Side-chain requirements of a minibinder against a Kaistia XRE family regulator

The site on this DNA-binding XRE family transcriptional regulator from Kaistia poses a mixed chemical problem. Its helices present methionine, leucine, valine and alanine side chains, with aspartates and an arginine close by. A binder has to cover the nonpolar surface while accommodating charges that are costly to strip of water.

Target sequence: MMSFVDVPTTTVVEGDTDPALADRVMAGRLQGVSALQALREARALSTTTLARLSGVAHDEIVAAESGKPIGVVERQALAAALDVPADMIKA

Starting binder, a minibinder of 93 residues: SIKDIVDFILSLIFWLFRRGIFNLEEEIERLLNRIDNSPYSPDTIDRFFELIRDRVEREARRTRDPAYRRALRKIDRAQRRFRRRYRRRRRRR

The predicted pose of the binder on its target:
């Protein structure tokens, strides 16, 4: 017997319907954190969780939040994990 | 640069608005309030208002969605209130 019930995995995205998301991003950006860090923190993700979700190495995420350039492949993976267009994540 | 900050924040707001998630006017008002209450200098705050107005105006022209025109009216009112306060503080000696 299956010990769990099939649950719809298509979540109408709770983060996308959160009216405070943009406000949390603004708070971070206005305090000087990078776009990547502002998005990650606004979605309440640790750097470790973002690494797991995106497949981007944890050290690369930390470096990117400190201002190091982000490669095209890494930018696309991070954007997908954060559910935003890739052009919002820039070097 | 403060232009990069404004462009990023507004791109996110516009993208979420286009997905049907928020009231554009409310999110713009939240942004204006944060800037108006920020520790930035008055000249920097005024520059933020100008950059926000310019970016929202471009989106209004591109989309023809009246929500952007309504947001522009809120921006104009907030900037006028700010400039009146700024002029009063400059006059005090």
């Amino acid at each position: 017997m299956m010990s769990f019930v099939d649950v719809p995995t298509t979540t109408v995205v709770e983060g996308d319907t959160d009216p405070a998301l943009a406000d949390r991003v603004m708070a971070g950006r206005l305090q000087g954190v990078s776009a990547l860090q502002a998005l990650r923190e606004a979605r309440a993700l640790s750097t470790t969780t973002l690494a797991r979700l995106s497949g981007v190495a944890h050290d690369e995420i930390v470096a990117a939040e400190s201002g190091k350039p982000i490669g095209v492949v890494e930018r696309q993976a991070l954007a997908a994990a954060l559910d935003v267009p890739a052009d919002m994540i820039k070097a | 640069s403060i232009k990069d900050i404004v462009d990023f924040i507004l791109s996110l707001i516009f993208w979420l608005f286009r997905r049907g998630i928020f009231n554009l006017e409310e999110e713009i008002e939240r942004l204006l309030n944060r800037i108006d209450n920020s520790p930035y200098s008055p000249d920097t705050i005024d520059r933020f208002f100008e950059l926000i107005r310019d970016r929202v105006e471009r989106e209004a022209r591109r989309t023809r969605d009246p929500a952007y025109r309504r947001a522009l009216r809120k921006i104009d009112r907030a900037q006028r209130r700010f400039r009146r306060r700024y002029r009063r503080r400059r006059r005090r000696r």

All structures and outcomes described here come from model predictions, and none has been measured in an experiment.

At the start, the binder's first helix lays Ile5, Phe8, Ile9, Leu12 and Trp15 across a target surface that includes Val25, Met26, Arg29 and Met88. Its second helix brings Leu31, Arg34 and Ile35 to the stretch around the target's Met26 and Leu30. Each step is made on, and compared with, the best design so far, called the template.

In step 1, the binder is altered by R34H and R93Q, and its predicted grip on the target is thereby tightened. Arg34, in the second helix, forms a salt bridge with the target's Asp23 and lies against Met26, Ala27 and Leu30. His34 hydrogen-bonds to Asp23 instead and keeps Ala27 and Leu30. A compact ring may suit this partly nonpolar spot better than a long, charged chain. Loop position 93 has no stable contact either way, so His34 is the likelier cause, though it is not tested alone. Both edits enter the template.

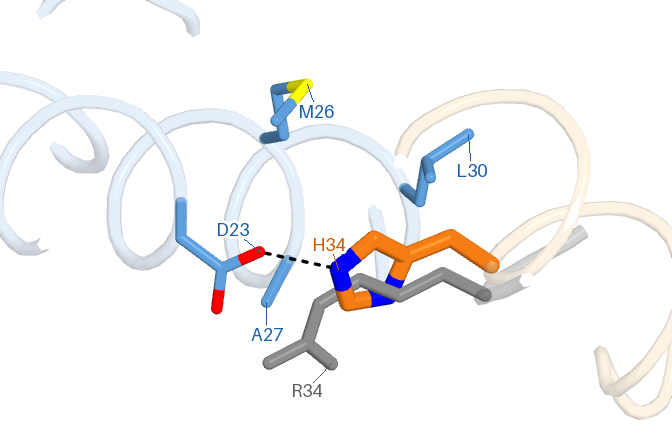
R34H beside the target's Asp23, Met26, Ala27 and Leu30, with the old side chain in gray, the new one in orange and target residues in blue. In every panel, a dashed line is a polar contact in that particular model; the text follows the consensus of the predictions, so the two can differ.

With I35M in step 2, the binder is predicted to grip the target about the same. Ile35 of the second helix rests on the target's Leu30, whereas Met35 only grazes it, and the binder's Tyr40 gains packing against that leucine. Methionine keeps the position hydrophobic, and the tyrosine may make up for its looser fit. The template keeps Ile35.

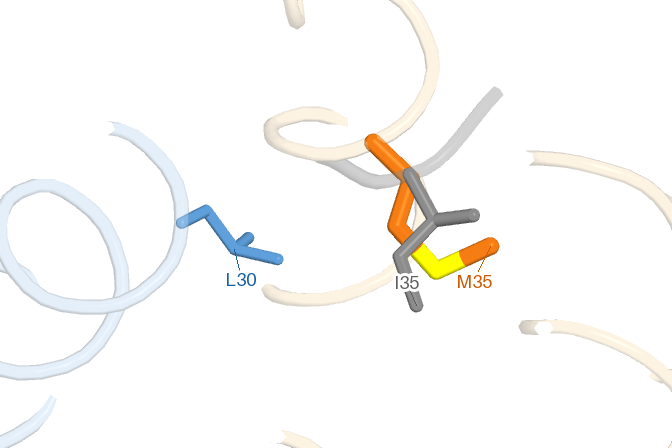
I35M near the target's Leu30.

As a result of L12A, L16F and R30Y in step 3, predicted affinity decreases sharply. In the template's first helix, Leu12 sits against the target's Val25 and Met88, and Leu16 against Thr17, while Arg30 of the second helix just brushes Asp23 and Met26. The edited binder cannot be placed with confidence, so its contacts are unknown. Alanine at 12 would plausibly leave a hydrophobic gap, but either new ring could also interfere. The edits are discarded.

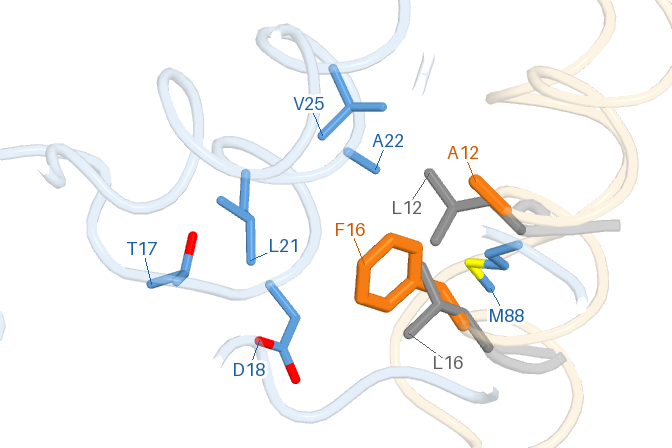
L16F and L12A with the target's Thr17, Asp18, Leu21, Ala22, Val25 and Met88.

Once F8Y, R19Q and I35M are introduced in step 4, the modelled interaction weakens greatly. Phe8 of the first helix nestles among the target's Val25, Arg29, Ala35, Leu39 and Met88. Tyr8 hydrogen-bonds to the Met88 backbone but gives up Arg29 and Leu39. Gln19 skims the target's Phe4 and Asp6, where Arg19 has no stable partner in this template, and Met35 moves to Met26. The binder shifts, with its Ile9 leaving Arg29 and Leu30 and its Trp15 leaving Met88. Since I35M is tolerated alone, suspicion falls on the other edits, perhaps on a hydroxyl forced into a largely nonpolar pocket. None is kept.

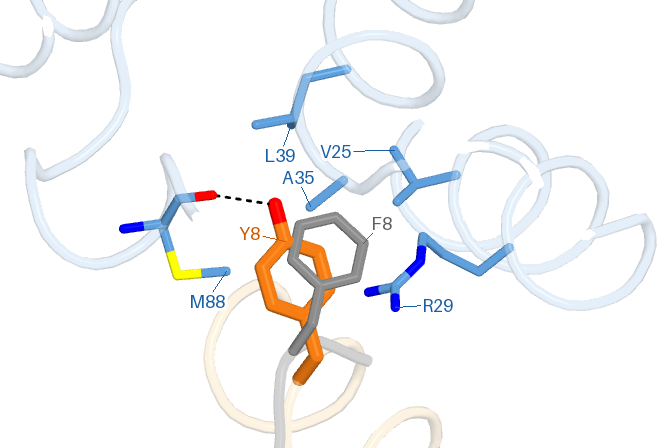
F8Y among the target's Val25, Arg29, Ala35, Leu39 and Met88.

Step 5 alters the binder by I35Q alone, and its predicted grip is thereby loosened severely. Gln35 abandons the target's Leu30 and makes only marginal contact with Met26. The binder shifts again, losing the same Ile9 and Trp15 contacts, and a salt bridge gained between its Arg19 and the target's Asp83 does not compensate. Glutamine is close to methionine in size, so polarity is the likely problem: a hydrophobic residue here seems to help hold the whole binder in register. Ile35 stays.

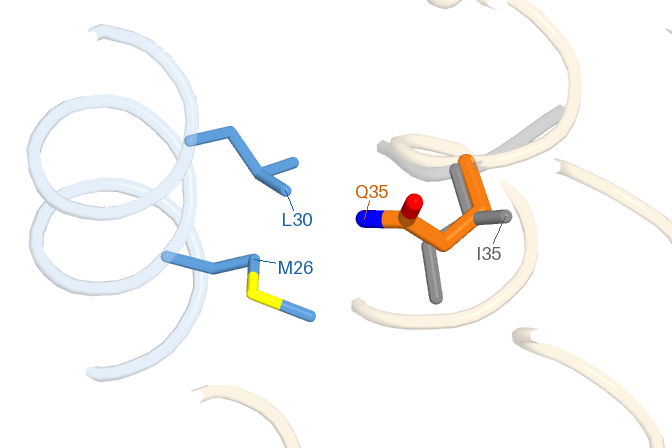
I35Q near the target's Met26 and Leu30, with the old binder laid onto the new pose.

With D4Q, I13W and H34N in step 6, the binder is expected to grip the target much worse. In the first helix, position 4 grazes the target's Arg29 before and after, and Trp13 adds Ala22 to the Met26 contact of Ile13. Asn34 lies against Met26 but lacks the histidine's hydrogen bond to Asp23 and its packing on Ala27 and Leu30. The binder's Glu27 also ends up near the like-charged Asp23, and its Trp15 loses Met88. Both the loss of histidine and the bulk of tryptophan could contribute. The template is unchanged.

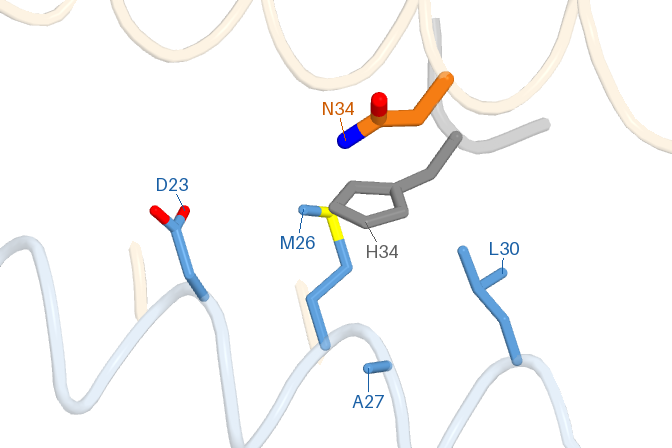
H34N beside the target's Asp23, Met26, Ala27 and Leu30.

As a result of I21R in step 7, predicted affinity increases. Ile21, in the loop after the first helix, scarcely reaches the target's Thr17, and Arg21 has no stable partner. The gains appear elsewhere: the binder's Arg19 pairs with Asp83, its Glu27 packs against Pro19, and its His34 reaches Met26. The new side chain's own contacts do not explain the result, although a positive charge may suit the nearby acidic stretch of the target. Arg21 joins the template.

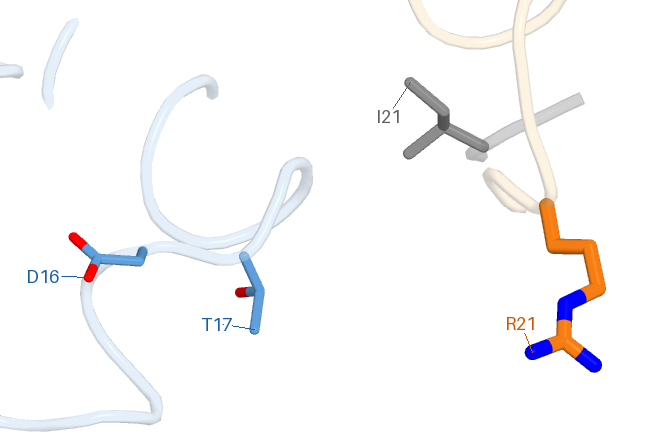
I21R near the target's Asp16 and Thr17.

Once L16V, I35S and Y40W are introduced in step 8, the computed interaction weakens. The shorter Val16 loses the leucine's contact with the target's Asp18, and Ser35 loses Leu30. In the loop after the second helix, Trp40 packs against Leu30 in place of the hydrogen bond from Tyr40 to that residue's backbone. The binder moves, pulling its Ile9 off Arg29 and Leu30. This resembles I35Q and makes the serine a suspect, without clearing the other edits. All are dropped.

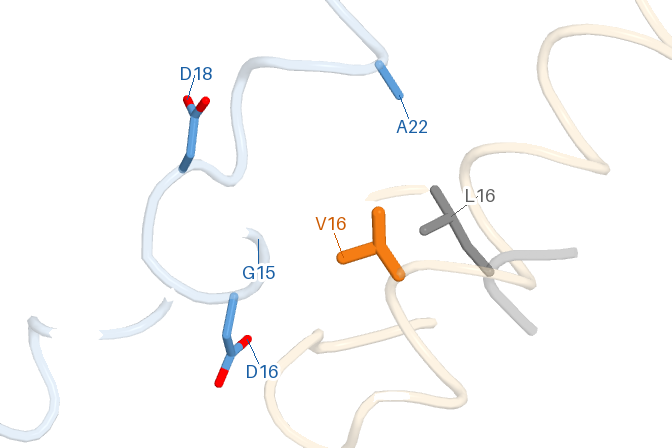
L16V near the target's Gly15, Asp16, Asp18 and Ala22.

In step 9, the binder is altered by E27T, and its predicted grip is kept about as it was. Glu27 of the second helix lies against the target's Pro19, while Thr27 only brushes Met26. Nearby contacts rearrange, with the binder's Leu16 trading Asp18 for Thr17. Neither the charge nor the length of the glutamate appears essential, and the template retains it.

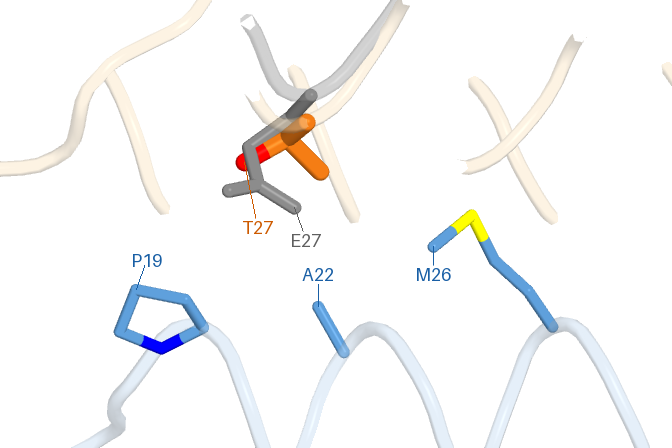
E27T near the target's Pro19, Ala22 and Met26.

With I5W, S11M and I35D in step 10, the binder is predicted to grip the target far worse. In the template, Ile5 rests on the target's Arg29, Ser11 grazes Met88, and Ile35 covers Leu30. No reliable binding geometry emerges for the variant. A carboxylate facing Leu30 would be costly to desolvate, in keeping with the other polar residues tried at 35, but the bulkier side chains on the first helix may also matter. The edits are rejected.

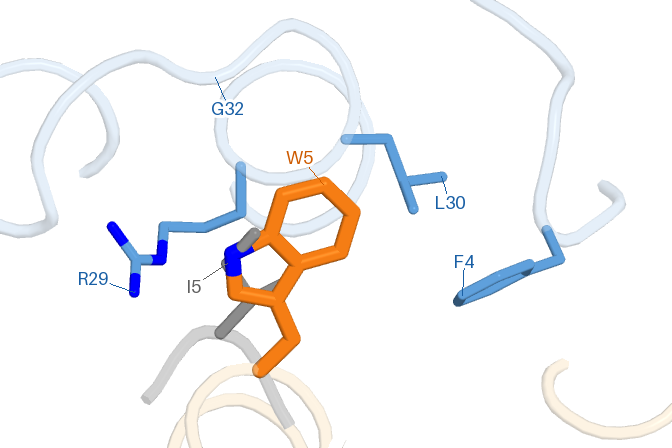
I5W near the target's Phe4, Arg29, Leu30 and Gly32.

As a result of R19Q and L31M in step 11, predicted affinity decreases steeply. Neutral Gln19 cannot keep the arginine's salt bridge with the target's Asp83. Met31 meets the target's Met26 as Leu31 does, yet the binder's Ile13 loses Met26 and its Trp15 loses Met88. R19Q also features in step 4, where there is no bridge to break, so any harm from it may extend beyond that ion pair. Neither edit is isolated, and neither is kept.

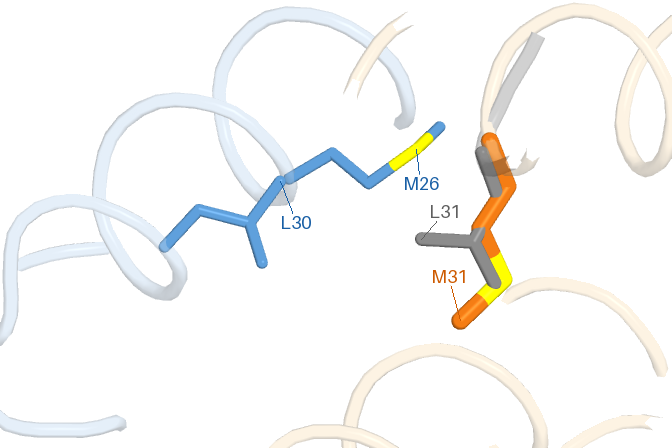
L31M beside the target's Met26 and Leu30.

Once K3R is introduced in step 12, the modelled interaction persists essentially unaltered. Neither side chain makes lasting contact with the target from this spot early in the first helix, and the positive charge is conserved. Lys3 remains.

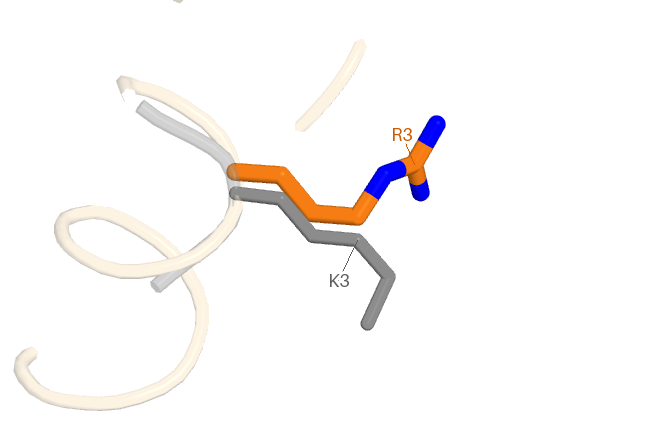
K3R, with no target residue close enough to be drawn.

Step 13 alters the binder by I9L and Y40A, and its expected grip is thereby left much as it was. Leu9 keeps the isoleucine's contacts with the target's Met26, Arg29 and Leu30 and adds Val25. Ala40 forfeits the hydrogen bond to the Leu30 backbone. A gain may be offsetting a loss, or both effects may be small. The template does not change.

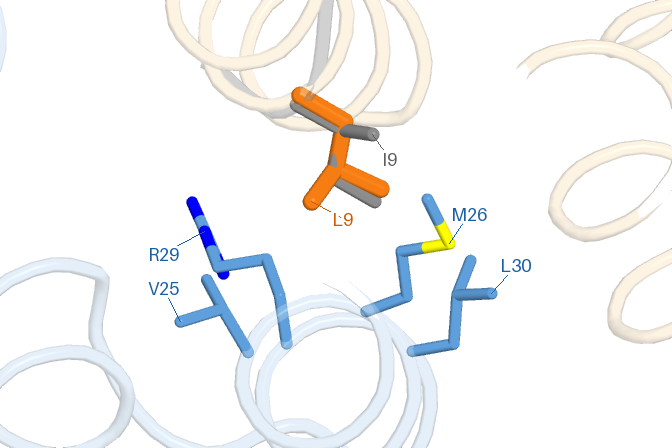
I9L among the target's Val25, Met26, Arg29 and Leu30.

With I9L, F22I and F48M in step 14, the binder is predicted to grip the target better. Leu9 again adds the target's Val25, perhaps because it branches farther from the backbone than isoleucine. Loop residue Ile22 keeps Asp18 and Pro19 but not the phenylalanine's contact with Ala22, and Met48 of the third helix only skims Leu30, where Phe48 packs. The binder's Arg21 now forms a salt bridge with Asp18, while its Arg19 loses Asp83, and its Tyr40 exchanges the hydrogen bond for packing on Leu30. The benefit cannot be assigned to any single edit, and all three enter the template.

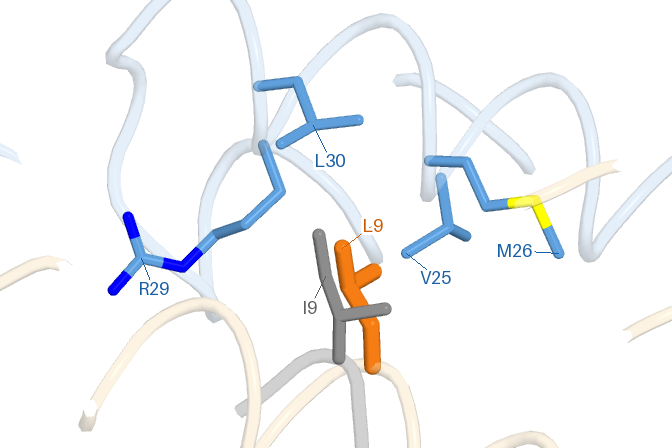
I9L with the target's Val25, Met26, Arg29 and Leu30.

As a result of E27D in step 15, predicted affinity holds. The shorter Asp27 makes only glancing contact with the target's Pro19, Ala22 and Met26, in place of the glutamate's packing on Pro19. As with threonine, this suggests a tolerant position. Glu27 stays.

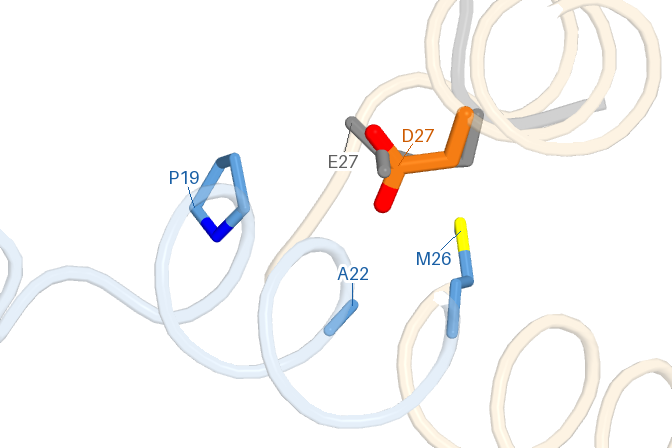
E27D near the target's Pro19, Ala22 and Met26.

Once I5M and L16F are introduced in step 16, the computed interaction weakens. Met5 adds the target's Leu30 to the existing Arg29 contact, and Phe16 adds Ala22 to Asp18. The binder's Tyr40 regains its hydrogen bond, but its Leu9 loses Val25. The contacts do not clearly account for the decline, though the new side chains might nudge the first helix out of its best fit. Both edits are set aside.

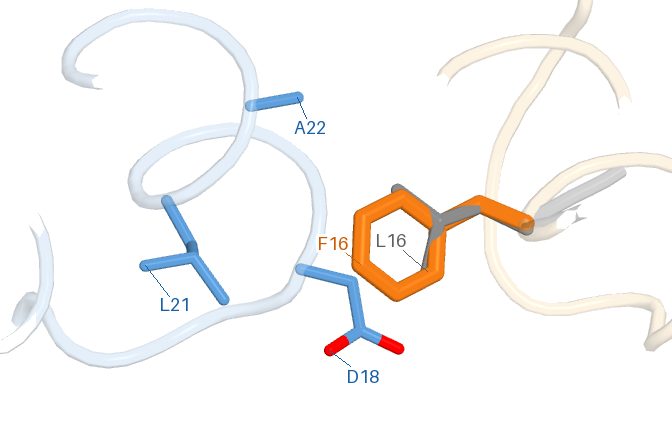
L16F near the target's Asp18, Leu21 and Ala22.

In step 17, the binder is altered by F8Y, L12F and L16A, and its predicted grip is thereby loosened greatly. Tyr8 again hydrogen-bonds to the backbone of the target's Met88, this time losing Val25 and Leu39. Phe12 adds Leu21 to the leucine's contacts with Ala22, Val25 and Met88, while Ala16 no longer reaches Asp18. The binder's Trp15 loses Met88 and its Tyr40 loses Leu30. Larger neighboring side chains may crowd this face of the helix, although the shortened residue 16 could share responsibility. The edits are not adopted.

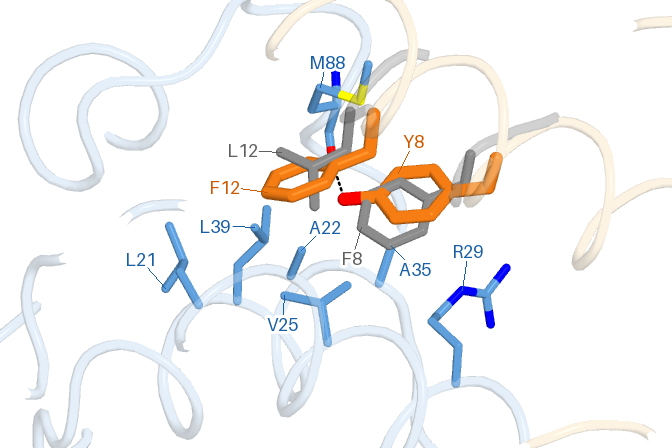
F8Y and L12F among the target's Leu21, Ala22, Val25, Arg29, Ala35, Leu39 and Met88.

The best design overall is the template from step 14, carrying I9L, I21R, F22I, R34H, F48M and R93Q. It is predicted to bind far better than the starting design, and its interface is modelled with confidence.

Final sequence: SIKDIVDFLLSLIFWLFRRGRINLEEEIERLLNHIDNSPYSPDTIDRMFELIRDRVEREARRTRDPAYRRALRKIDRAQRRFRRRYRRRRRRQ

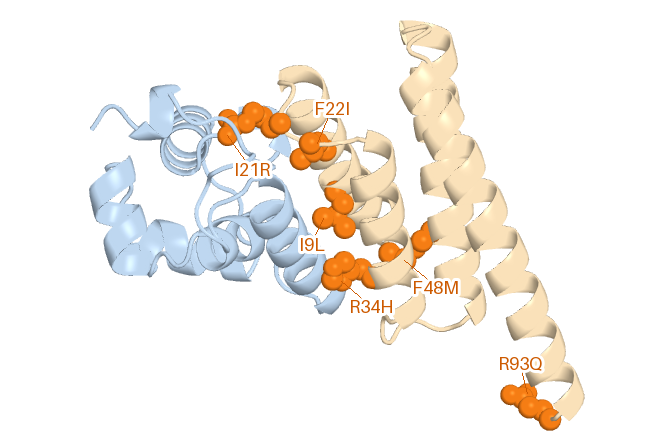
The whole final complex, with the target in pale blue, the binder in pale orange and the side chains that differ from the start as orange spheres.

For this target, the predictions favor a hydrophobic first helix with closely fitted side chains. The binder's Phe8 occupies the pocket formed by the target's Val25, Arg29, Ala35, Leu39 and Met88, while leucine or isoleucine at 9 spans Met26 to Leu30, and Leu12 and Trp15 cover Met88. Ile5, Ile13 and Leu16 complete that face. On the second helix, the predictions favor Leu31 against the target's Met26, histidine at 34 to combine packing with a hydrogen bond to Asp23, and a hydrophobic residue at 35 beside Leu30. Arginine is favored at binder position 21, near the target's Asp18, and appears worth keeping at 19, whereas positions 3 and 27 tolerate the edits tried.

The clearest thing to avoid is a polar residue at binder position 35. Tyrosine at 8, glutamine at 19 and replacements for Leu12 or Leu16 appear only in designs with weaker predicted binding, though always alongside other edits. Loss of the contact between the binder's Trp15 and the target's Met88 is a recurring warning, and the predictions favor preserving this nonpolar fit over adding a hydrogen bond or salt bridge at its expense.